The target was a YxeA family protein from Staphylococcus.

Target sequence: MIKKETSYAIVKLNTQYYQDLSIYSKQGEKRSYKVSFNGYNPSEQYVKLKHKGTYVEHIEYISKQSFPSLK

Starting antibody Fv, with its heavy (HC) and light (LC) chains each numbered sequentially: VH: QVQLVQSGAEVKKPGASVKVSCKASGYTFTQSIMHWVRQAPGQGLEWMGRIFANTGNTKYAPRLQDRVTMTRDTSTSTVYMELSSLRSEDTAVYYCARDEVSSFFDYWGQGTTVTVSS VL: DVVMTQSPLSLPVTLGQPASISCKSSQSLVLSNGFNLLHWFQQRPGQSPRRLIYKVSNLDSGVPDRFSGSGSGTDFTLKISRVEAEDVGVYYCMQPSWDPPTFGQGTRLEIK

Computed backbone of the complex, before any changes:
Amino acid sequence: MIKKETSYAIVKLNTQYYQDLSIYSKQGEKRSYKVSFNGYNPSEQYVKLKHKGTYVEHIEYISKQSFPSLK
Amino acid sequence: QVQLVQSGAEVKKPGASVKVSCKASGYTFTQSIMHWVRQAPGQGLEWMGRIFANTGNTKYAPRLQDRVTMTRDTSTSTVYMELSSLRSEDTAVYYCARDEVSSFFDYWGQGTTVTVSS
Amino acid sequence: DVVMTQSPLSLPVTLGQPASISCKSSQSLVLSNGFNLLHWFQQRPGQSPRRLIYKVSNLDSGVPDRFSGSGSGTDFTLKISRVEAEDVGVYYCMQPSWDPPTFGQGTRLEIK
């Protein structure tokens, strides 16, 4: 059973395909696995994602203010 | 439910331009990317470029970047591909195909035949 | 650009017999989590391409289980265990990982 989770990532500006990204919990803790997914806004870099393990279901670009402090 | 519907066939003379449309439905248009791929008669698939539906930002194949323009209209969920300075070797079927967050080229339009002849 | 090389380019097959198509990439398609981003498309005569298999071995919805995919790194294979008349068409492998996305040359499958 794969749990639905929310995680956060920083992506490169001016890119679309995000490969092998480190993802973080809301508390800023790095997950033990990386994910790959497609972006739709090359002008943004702070991403909130909903996922089940490595499968990313949805993303949204958020402000730096809303992005958790990474540990 | 995801559907990509393209505009109809075009016949053009060398030197003209063609603009092909691709209307999307059944998903959130602005959270996706649209690719254009063409196929000359009897040939394989050639990637032409892509457009971010949200921002309108584009990336084109280097061979075509001087002649291709892609745009979109978010109010009609439609992507356009315009190819200028047409040559006979541009005769092909032109397809749109989409990416979404975890999937690549999962839905394709029906294709638009563009014939360039004297 | 990543070059995708298919073989054979023409594949005549007797109905009910197996078929196998090879796809080789000029660079590794392996992600750090062990997954490979390699897709297969089928184009039936007169139709748009249709994705058959995503991520090497996962069948898309509605694809018969006589289709299977395998491989890793740079070497990938599409197999049809028992070819049916509806399988006639051209098959393409494609990598979406490295920009730009690139396709193999296509393998034309036909019934002899």
């Amino acid at each position: 059973m794969i749990k639905k989770e929310t995680s956060y990532a920083i992506v490169k500006l001016n890119t679309q395909y995000y490969q092998d990204l480190s993802i973080y919990s809301k508390q800023g803790e790095k997950r033990s696995y990386k994910v790959s997914f497609n972006g739709y806004n090359p002008s943004e870099q702070y991403v909130k994602l909903k996922h089940k393990g490595t499968y990313v279901e949805h993303i949204e670009y958020i402000s730096k203010q809303s992005f958790p402090s990474l540990k | 439910q995801v559907q990509l519907v393209q505009s109809g066939a075009e016949v053009k003379k060398p030197g003209a331009s063609v603009k092909v449309s691709c209307k999307a439905s059944g998903y959130t248009f602005t959270q996706s990317i649209m690719h254009w791929v063409r196929q000359a008669p009897g040939q394989g698939l050639e990637w032409m470029g892509r457009i971010f539906a949200n921002t309108g930002n584009t990336k084109y194949a280097p061979r075509l970047q001087d002649r291709v323009t892609m745009t979109r209209d978010t109010s009609t969920s439609t992507v356009y591909m315009e190819l200028s300075s047409l040559r006979s070797e541009d005769t092909a079927v032109y397809y749109c195909a989409r990416d979404e967050v975890s999937s690549f080229f999962d839905y394709w339009g029906q294709g638009t035949t563009v014939t360039v002849s004297s | 650009d990543v070059v995708m090389t298919q073989s054979p380019l023409s594949l005549p097959v007797t109905l009910g017999q197996p078929a196998s198509i090879s796809c080789k990439s000029s660079q590794s398609l392996v992600l750090s989590n062990g997954f490979n981003l390699l897709h297969w498309f089928q184009q039936r005569p007169g139709q748009s391409p249709r994705r058959l298999i995503y991520k090497v071995s996962n069948l898309d919805s509605g694809v018969p289980d006589r289709f299977s995919g395998s491989g890793s790194g740079t070497d990938f294979t599409l197999k049809i265990s028992r070819v049916e008349a509806e399988d006639v068409g051209v098959y393409y492998c494609m990598q979406p990982s490295w920009d730009p996305p690139t396709f193999g040359q296509g393998t034309r499958l036909e019934i002899k």

All structures and outcomes here were predicted rather than measured, and real binding may differ.

The first candidate, HC Ser32Trp + Glu100Leu, was disfavored by the calculation. Ser32 in CDR-H1 had only grazed target Tyr40, while Glu100 in CDR-H3 had hydrogen bonded through its backbone to target Asn38. The variant could not be placed reliably on the target. The bulky tryptophan or the loss of a charge may have disturbed these loops, but the two effects could not be separated.

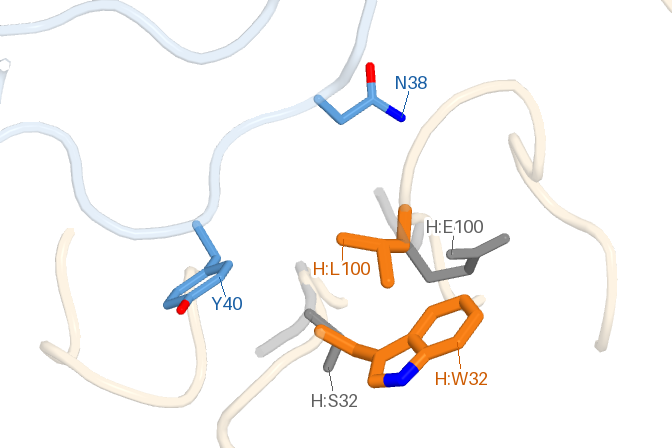
HC Ser32Trp + Glu100Leu laid onto the earlier pose near target Asn38 and Tyr40, with old side chains in gray, new ones in orange and target residues in blue. Dashes in these pictures mark polar contacts in a single prediction; a bond that most other predictions lack is treated as absent in the text.

HC His35Met + Ser102Ile ranked lower than the start. His35 in CDR-H1 had sat at the edge of target Tyr17, and Ser102 in CDR-H3 had hydrogen bonded to target Tyr55 and the backbone of Val56. Isoleucine has no hydroxyl for such bonds, a plausible cost, although the paired change and an uncertain pose left the cause open.

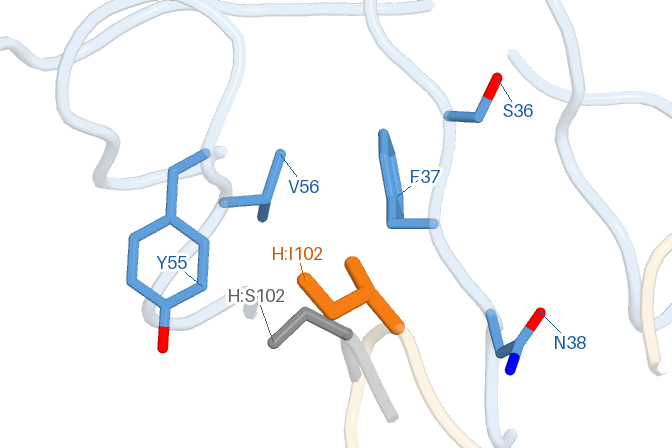
HC Ser102Ile among target Phe37, Asn38, Tyr55 and Val56.

With LC Leu37Gln, predicted affinity fell. This CDR-L1 leucine had made no consistent contact with the target, yet the glutamine variant had no dependable binding pose. The contacts did not explain the result.

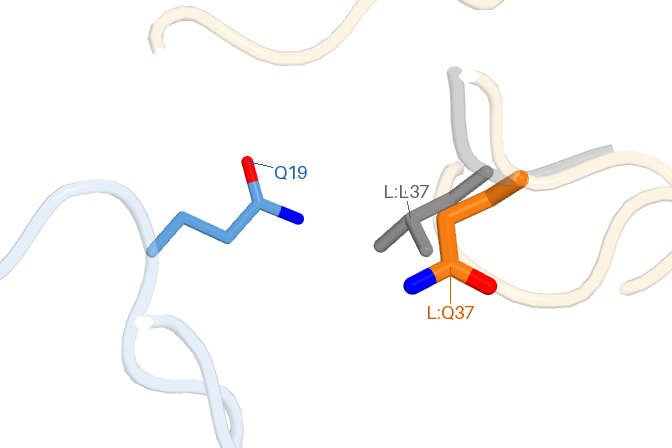
LC Leu37Gln shown with target Gln19.

HC Gln31Asn, in CDR-H1, was expected to reduce affinity. The glutamine had rested against target Tyr40. Asparagine keeps the amide but is one carbon shorter, so it may have fallen short of the ring, though the modelled complex was too uncertain to confirm this.

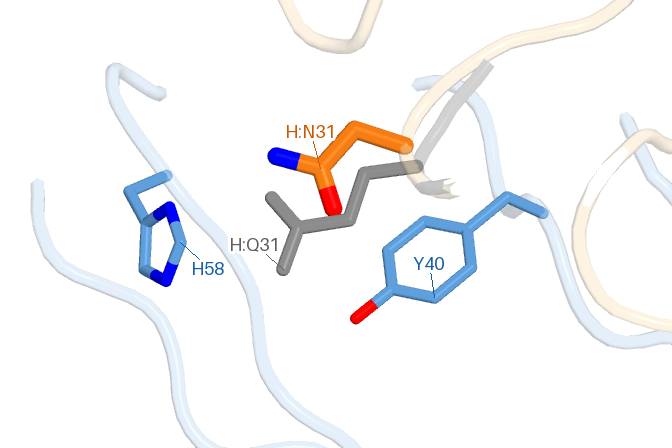
HC Gln31Asn laid onto the earlier pose beside target Tyr40 and His58.

The next candidate carried LC Ser32Phe, and predicted binding was reduced. This CDR-L1 serine had nestled against target Asp20, hydrogen bonding to it through both backbone and side chain. No clear pose emerged with phenylalanine, whose large nonpolar ring was probably a poor partner for a carboxylate.

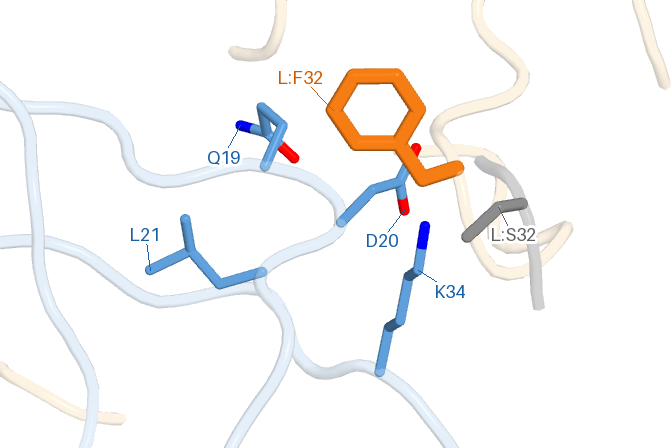
LC Ser32Phe laid onto the earlier pose near target Gln19, Asp20, Leu21 and Lys34.

HC Phe52Asn ranked lower, leaving the start as the best design so far. From CDR-H2, the phenylalanine had lain against target Gln16, Tyr40 and Pro42. Aromatic rings pack well with tyrosine and proline, and a small amide presumably could not cover the same surface. The variant's placement was unresolved.

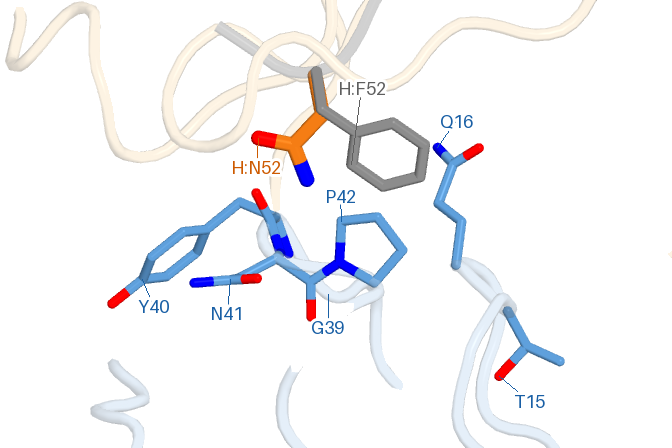
HC Phe52Asn laid onto the earlier pose by target Gln16, Tyr40 and Pro42.

With HC Gln31Arg + LC Ser97Leu, predicted affinity rose. Arg31 kept the contact with target Tyr40 and also reached target His58, packing against it and forming a hydrogen bond. In CDR-L3, Ser97 had only brushed target Tyr17 and Gln19, whereas leucine settled against Gln19. Both longer side chains seemed to bridge gaps, but neither was tested alone. Both were carried forward in the new best design so far.

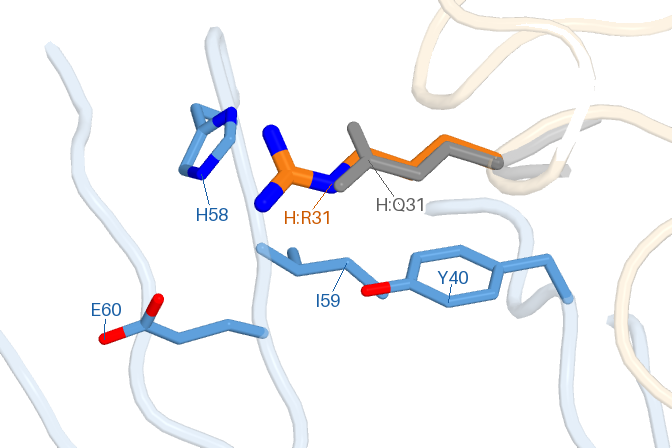
HC Gln31Arg with target Tyr40, His58, Ile59 and Glu60.

HC Ser102Leu was strongly disfavored by the calculation. The serine had fitted against target Tyr55 while bonding to the backbone of target Val56. Leucine removed the hydroxyl and added bulk, and no trustworthy pose remained. This single change suggested that the site needed a small polar residue.

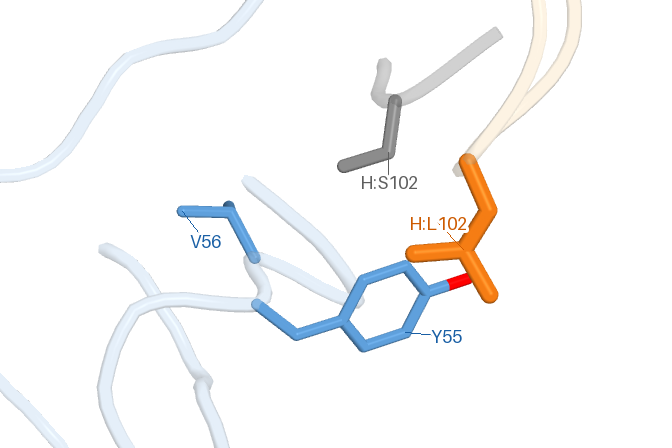
HC Ser102Leu laid onto the earlier pose next to target Tyr55 and Val56.

HC Phe52Tyr + Asp99Phe ranked far lower than the best design so far. Phe52 had covered target Gln16, Tyr40 and Pro42, and Asp99 in CDR-H3 had hydrogen bonded to target Tyr17. The new complex could not be modelled with confidence. Replacing a small charged residue with a hydrophobic ring was the more drastic change chemically, but this pair alone could not show which was responsible.

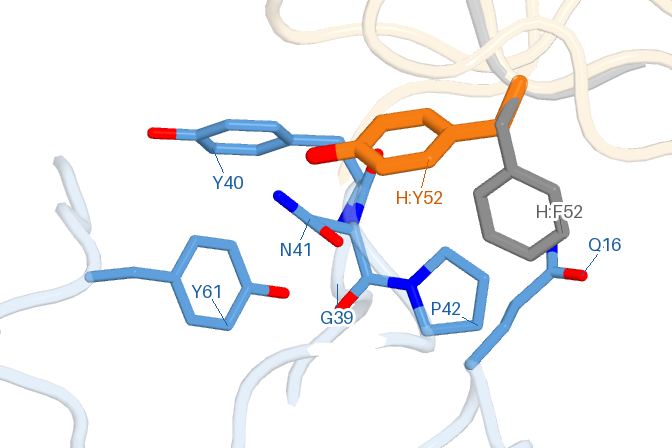
HC Phe52Tyr laid onto the earlier pose near target Gln16, Tyr40 and Pro42.

With HC Arg31Val, predicted affinity fell sharply. Arginine had spanned target Tyr40 and His58, hydrogen bonding to the histidine. The variant's pose was uncertain, but a short, nonpolar valine could not make that bond and probably lacked the reach.

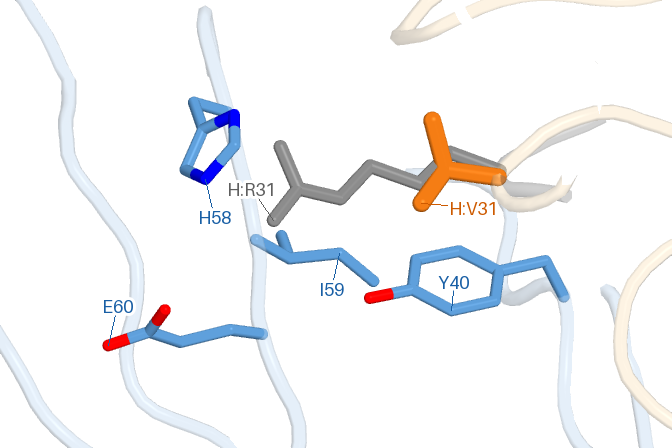
HC Arg31Val laid onto the earlier pose near target Tyr40 and His58.

For HC Phe52Tyr + Thr55Asp, both in CDR-H2, predicted binding was greatly improved. Tyrosine retained the ring contacts with target Gln16, Tyr40 and Pro42 and added a hydrogen bond to the Gln16 backbone. Thr55 had leaned on target Asn41, while aspartate only skimmed Asn41, Pro42 and Ser43. Elsewhere, LC Leu37 and Leu97 came against target Tyr17, and HC Asp99 lost its bond to that residue.

The new hydroxyl looked like the likelier source of the gain, which also cast suspicion on HC Asp99Phe in the earlier pairing. HC Tyr52 and Asp55 were both carried forward.

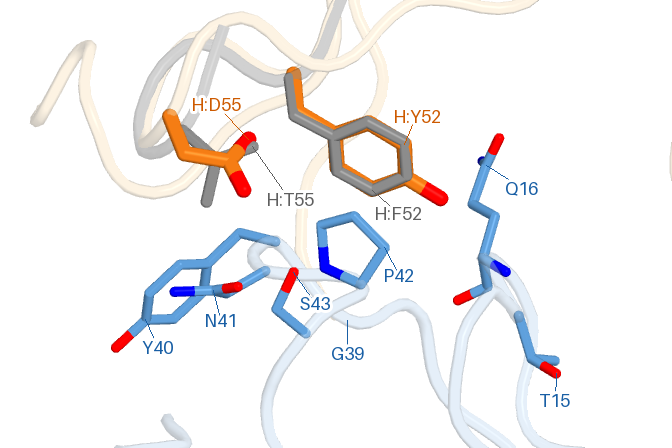
HC Phe52Tyr + Thr55Asp with target Gln16, Tyr40, Asn41, Pro42 and Ser43.

HC Ile33Val was expected to enhance affinity, and it was kept. At this CDR-H1 position, both side chains rested against target Gln16. Valine is one carbon smaller and may have fitted more easily, but the contacts showed no difference to account for the gain.

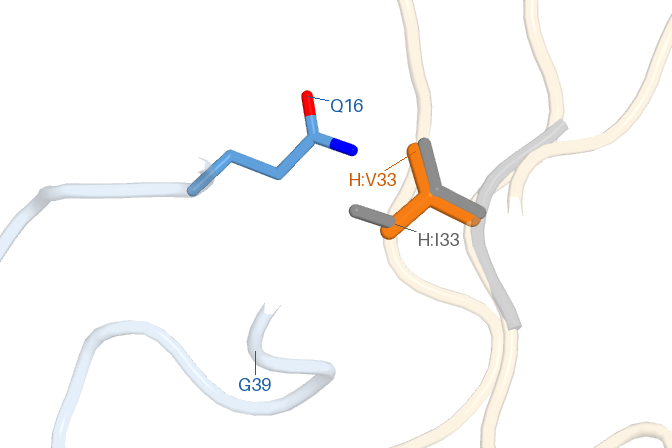
HC Ile33Val beside target Gln16 and Gly39.

HC Asp55Thr, a return to the starting residue, ranked higher and gave the new best design so far. Where aspartate had made only glancing contact, threonine again sat against target Asn41. HC Arg31 also gained a hydrogen bond to the backbone of target Ile59, and LC Leu31 met target Asp20. This supported tyrosine as the useful half of HC Phe52Tyr + Thr55Asp.

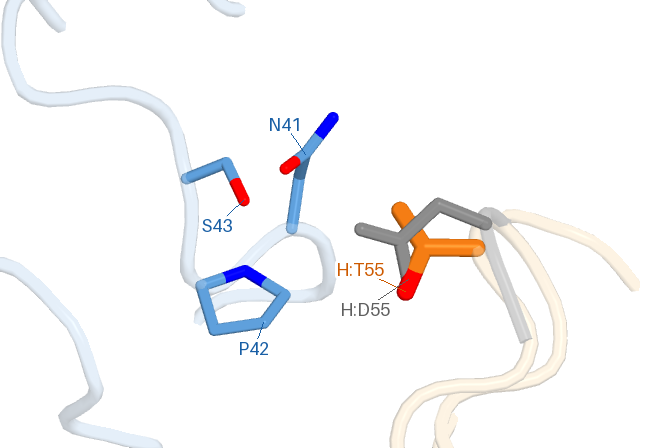
HC Asp55Thr with target Asn41, Pro42 and Ser43.

With HC Tyr52Phe + LC Asn33Pro, predicted binding was greatly reduced. Phenylalanine kept the ring contacts but lost the bond to the backbone of target Gln16. In CDR-L1, Asn33 had brushed target Asp20 and Thr54, and proline brushed only Asp20. HC Arg31 lost its bond to target Ile59, while HC Arg50 and Val101 no longer packed against target Gln16 and Val56, respectively. The missing hydroxyl probably mattered, though proline could also have strained its loop.

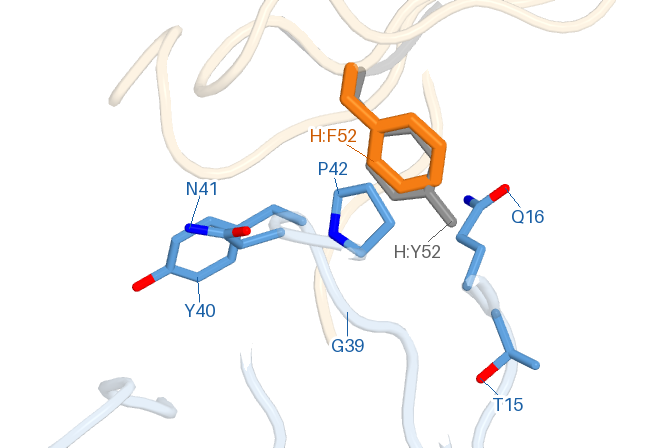
HC Tyr52Phe among target Gln16, Tyr40 and Pro42.

The calculation disfavored the next candidate, HC Ser32Val + Phe104Ile. Valine, like serine, hardly reached target Tyr40. In CDR-H3, Phe104 had lain against target Tyr17 and Asn38, and isoleucine kept only Tyr17. HC His35 and Asp99 gained hydrogen bonds to that tyrosine, but HC Val101 and Ser102 lost their contacts with target Val56, and LC Ser32 no longer packed against target Asp20. Losing the broad ring may have shifted CDR-H3, although neither change was isolated.

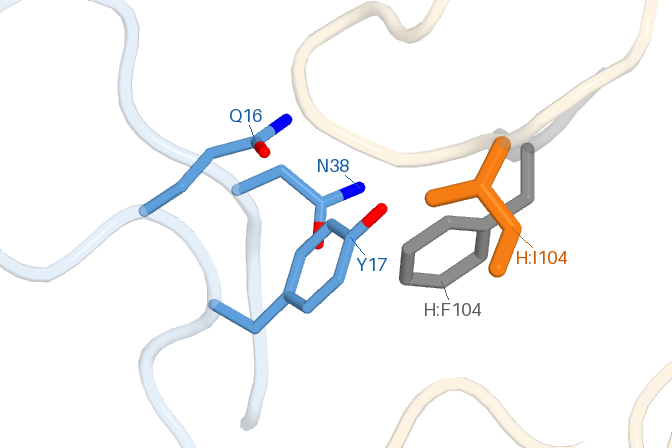
HC Phe104Ile with target Gln16, Tyr17 and Asn38.

HC Ser102Tyr ranked far lower. Serine had tucked against target Tyr55 and bonded to the backbone of target Val56, whereas the tyrosine variant found no reliable pose. Tyrosine also has a hydroxyl, but at the end of a large ring, so size appeared to matter here too.

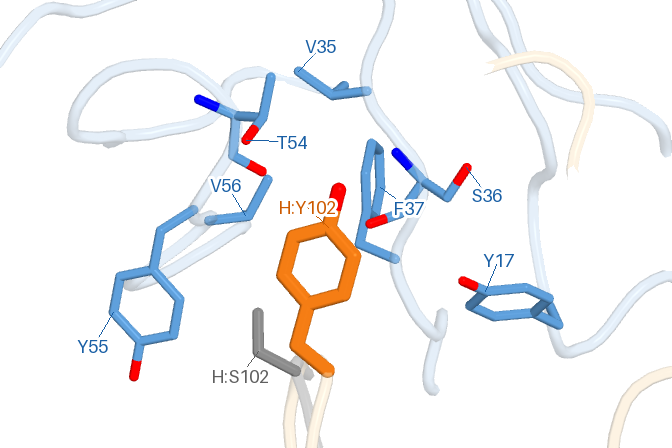
HC Ser102Tyr laid onto the earlier pose near target Phe37, Tyr55 and Val56.

HC Asn54Met left predicted binding essentially unchanged and was not kept. This CDR-H2 asparagine had rested on target Tyr40 and hydrogen bonded to target Asn41. Methionine packed against both without the bond, and HC Arg31 lost its bond to target Ile59. The added packing may have roughly offset these losses.

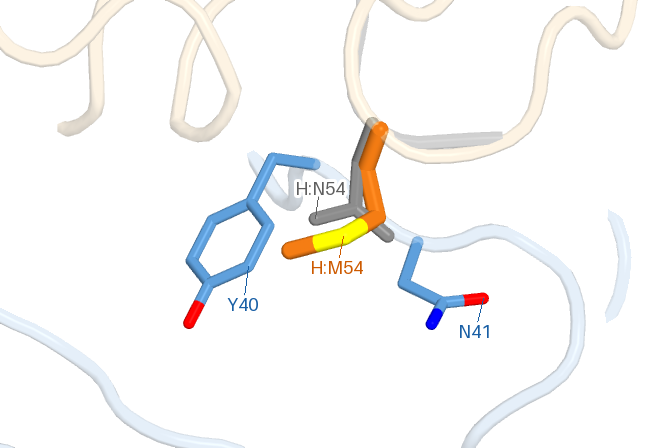
HC Asn54Met beside target Tyr40 and Asn41.

With HC Tyr52Asp, predicted affinity fell. The ring contacts with target Gln16, Tyr40 and Pro42 disappeared, along with the bond to the Gln16 backbone, and the antibody took a different pose. There the aspartate hydrogen bonded to target Asn41 but lay near target Glu44, where the two negative charges probably repelled each other.

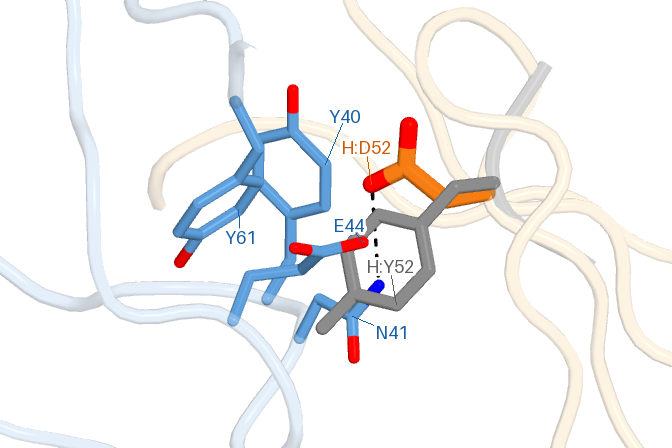
HC Tyr52Asp, with the earlier binder laid onto the new pose, near target Tyr40, Asn41, Glu44 and Tyr61.

The best design overall carried HC Gln31Arg + Ile33Val + Phe52Tyr + LC Ser97Leu, with HC Thr55 restored. It ranked far higher than the start, and its interface was predicted with confidence.

Final sequence: VH: QVQLVQSGAEVKKPGASVKVSCKASGYTFTRSVMHWVRQAPGQGLEWMGRIYANTGNTKYAPRLQDRVTMTRDTSTSTVYMELSSLRSEDTAVYYCARDEVSSFFDYWGQGTTVTVSS VL: DVVMTQSPLSLPVTLGQPASISCKSSQSLVLSNGFNLLHWFQQRPGQSPRRLIYKVSNLDSGVPDRFSGSGSGTDFTLKISRVEAEDVGVYYCMQPLWDPPTFGQGTRLEIK

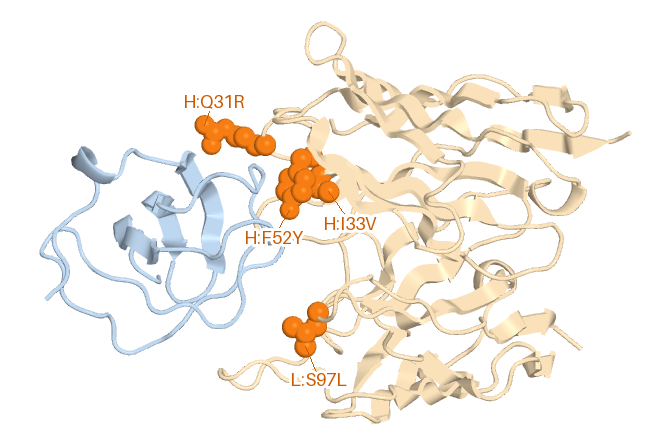
The whole final complex, with the target in pale blue, the binder in pale orange and side chains that differ from the start as orange spheres.

Against this target, the predictions favored an aromatic ring at HC position 52 to cover target Gln16, Tyr40 and Pro42, preferably a tyrosine that could also bond to the Gln16 backbone. Nearby, they preferred valine to isoleucine at HC 33 and threonine to aspartate at HC 55, while HC 54 accepted asparagine or methionine. At HC 31 they favored a long, hydrogen-bonding arginine reaching target Tyr40, His58 and Ile59.

In CDR-H3, the best-ranked design kept a small serine at HC 102 beside target Tyr55 and Val56, backbone bonds from HC Glu100 and Val101 to target Asn38, and HC Phe104 against target Tyr17 and Asn38. The light chain supplied leucines at 31, 37 and 97 around target Tyr17 and Gln19, and a serine at 32 for target Asp20. The predictions argued against bulk at HC 102 or LC 32, short side chains at HC 31, glutamine at LC 37 and removal of the ring at HC 52.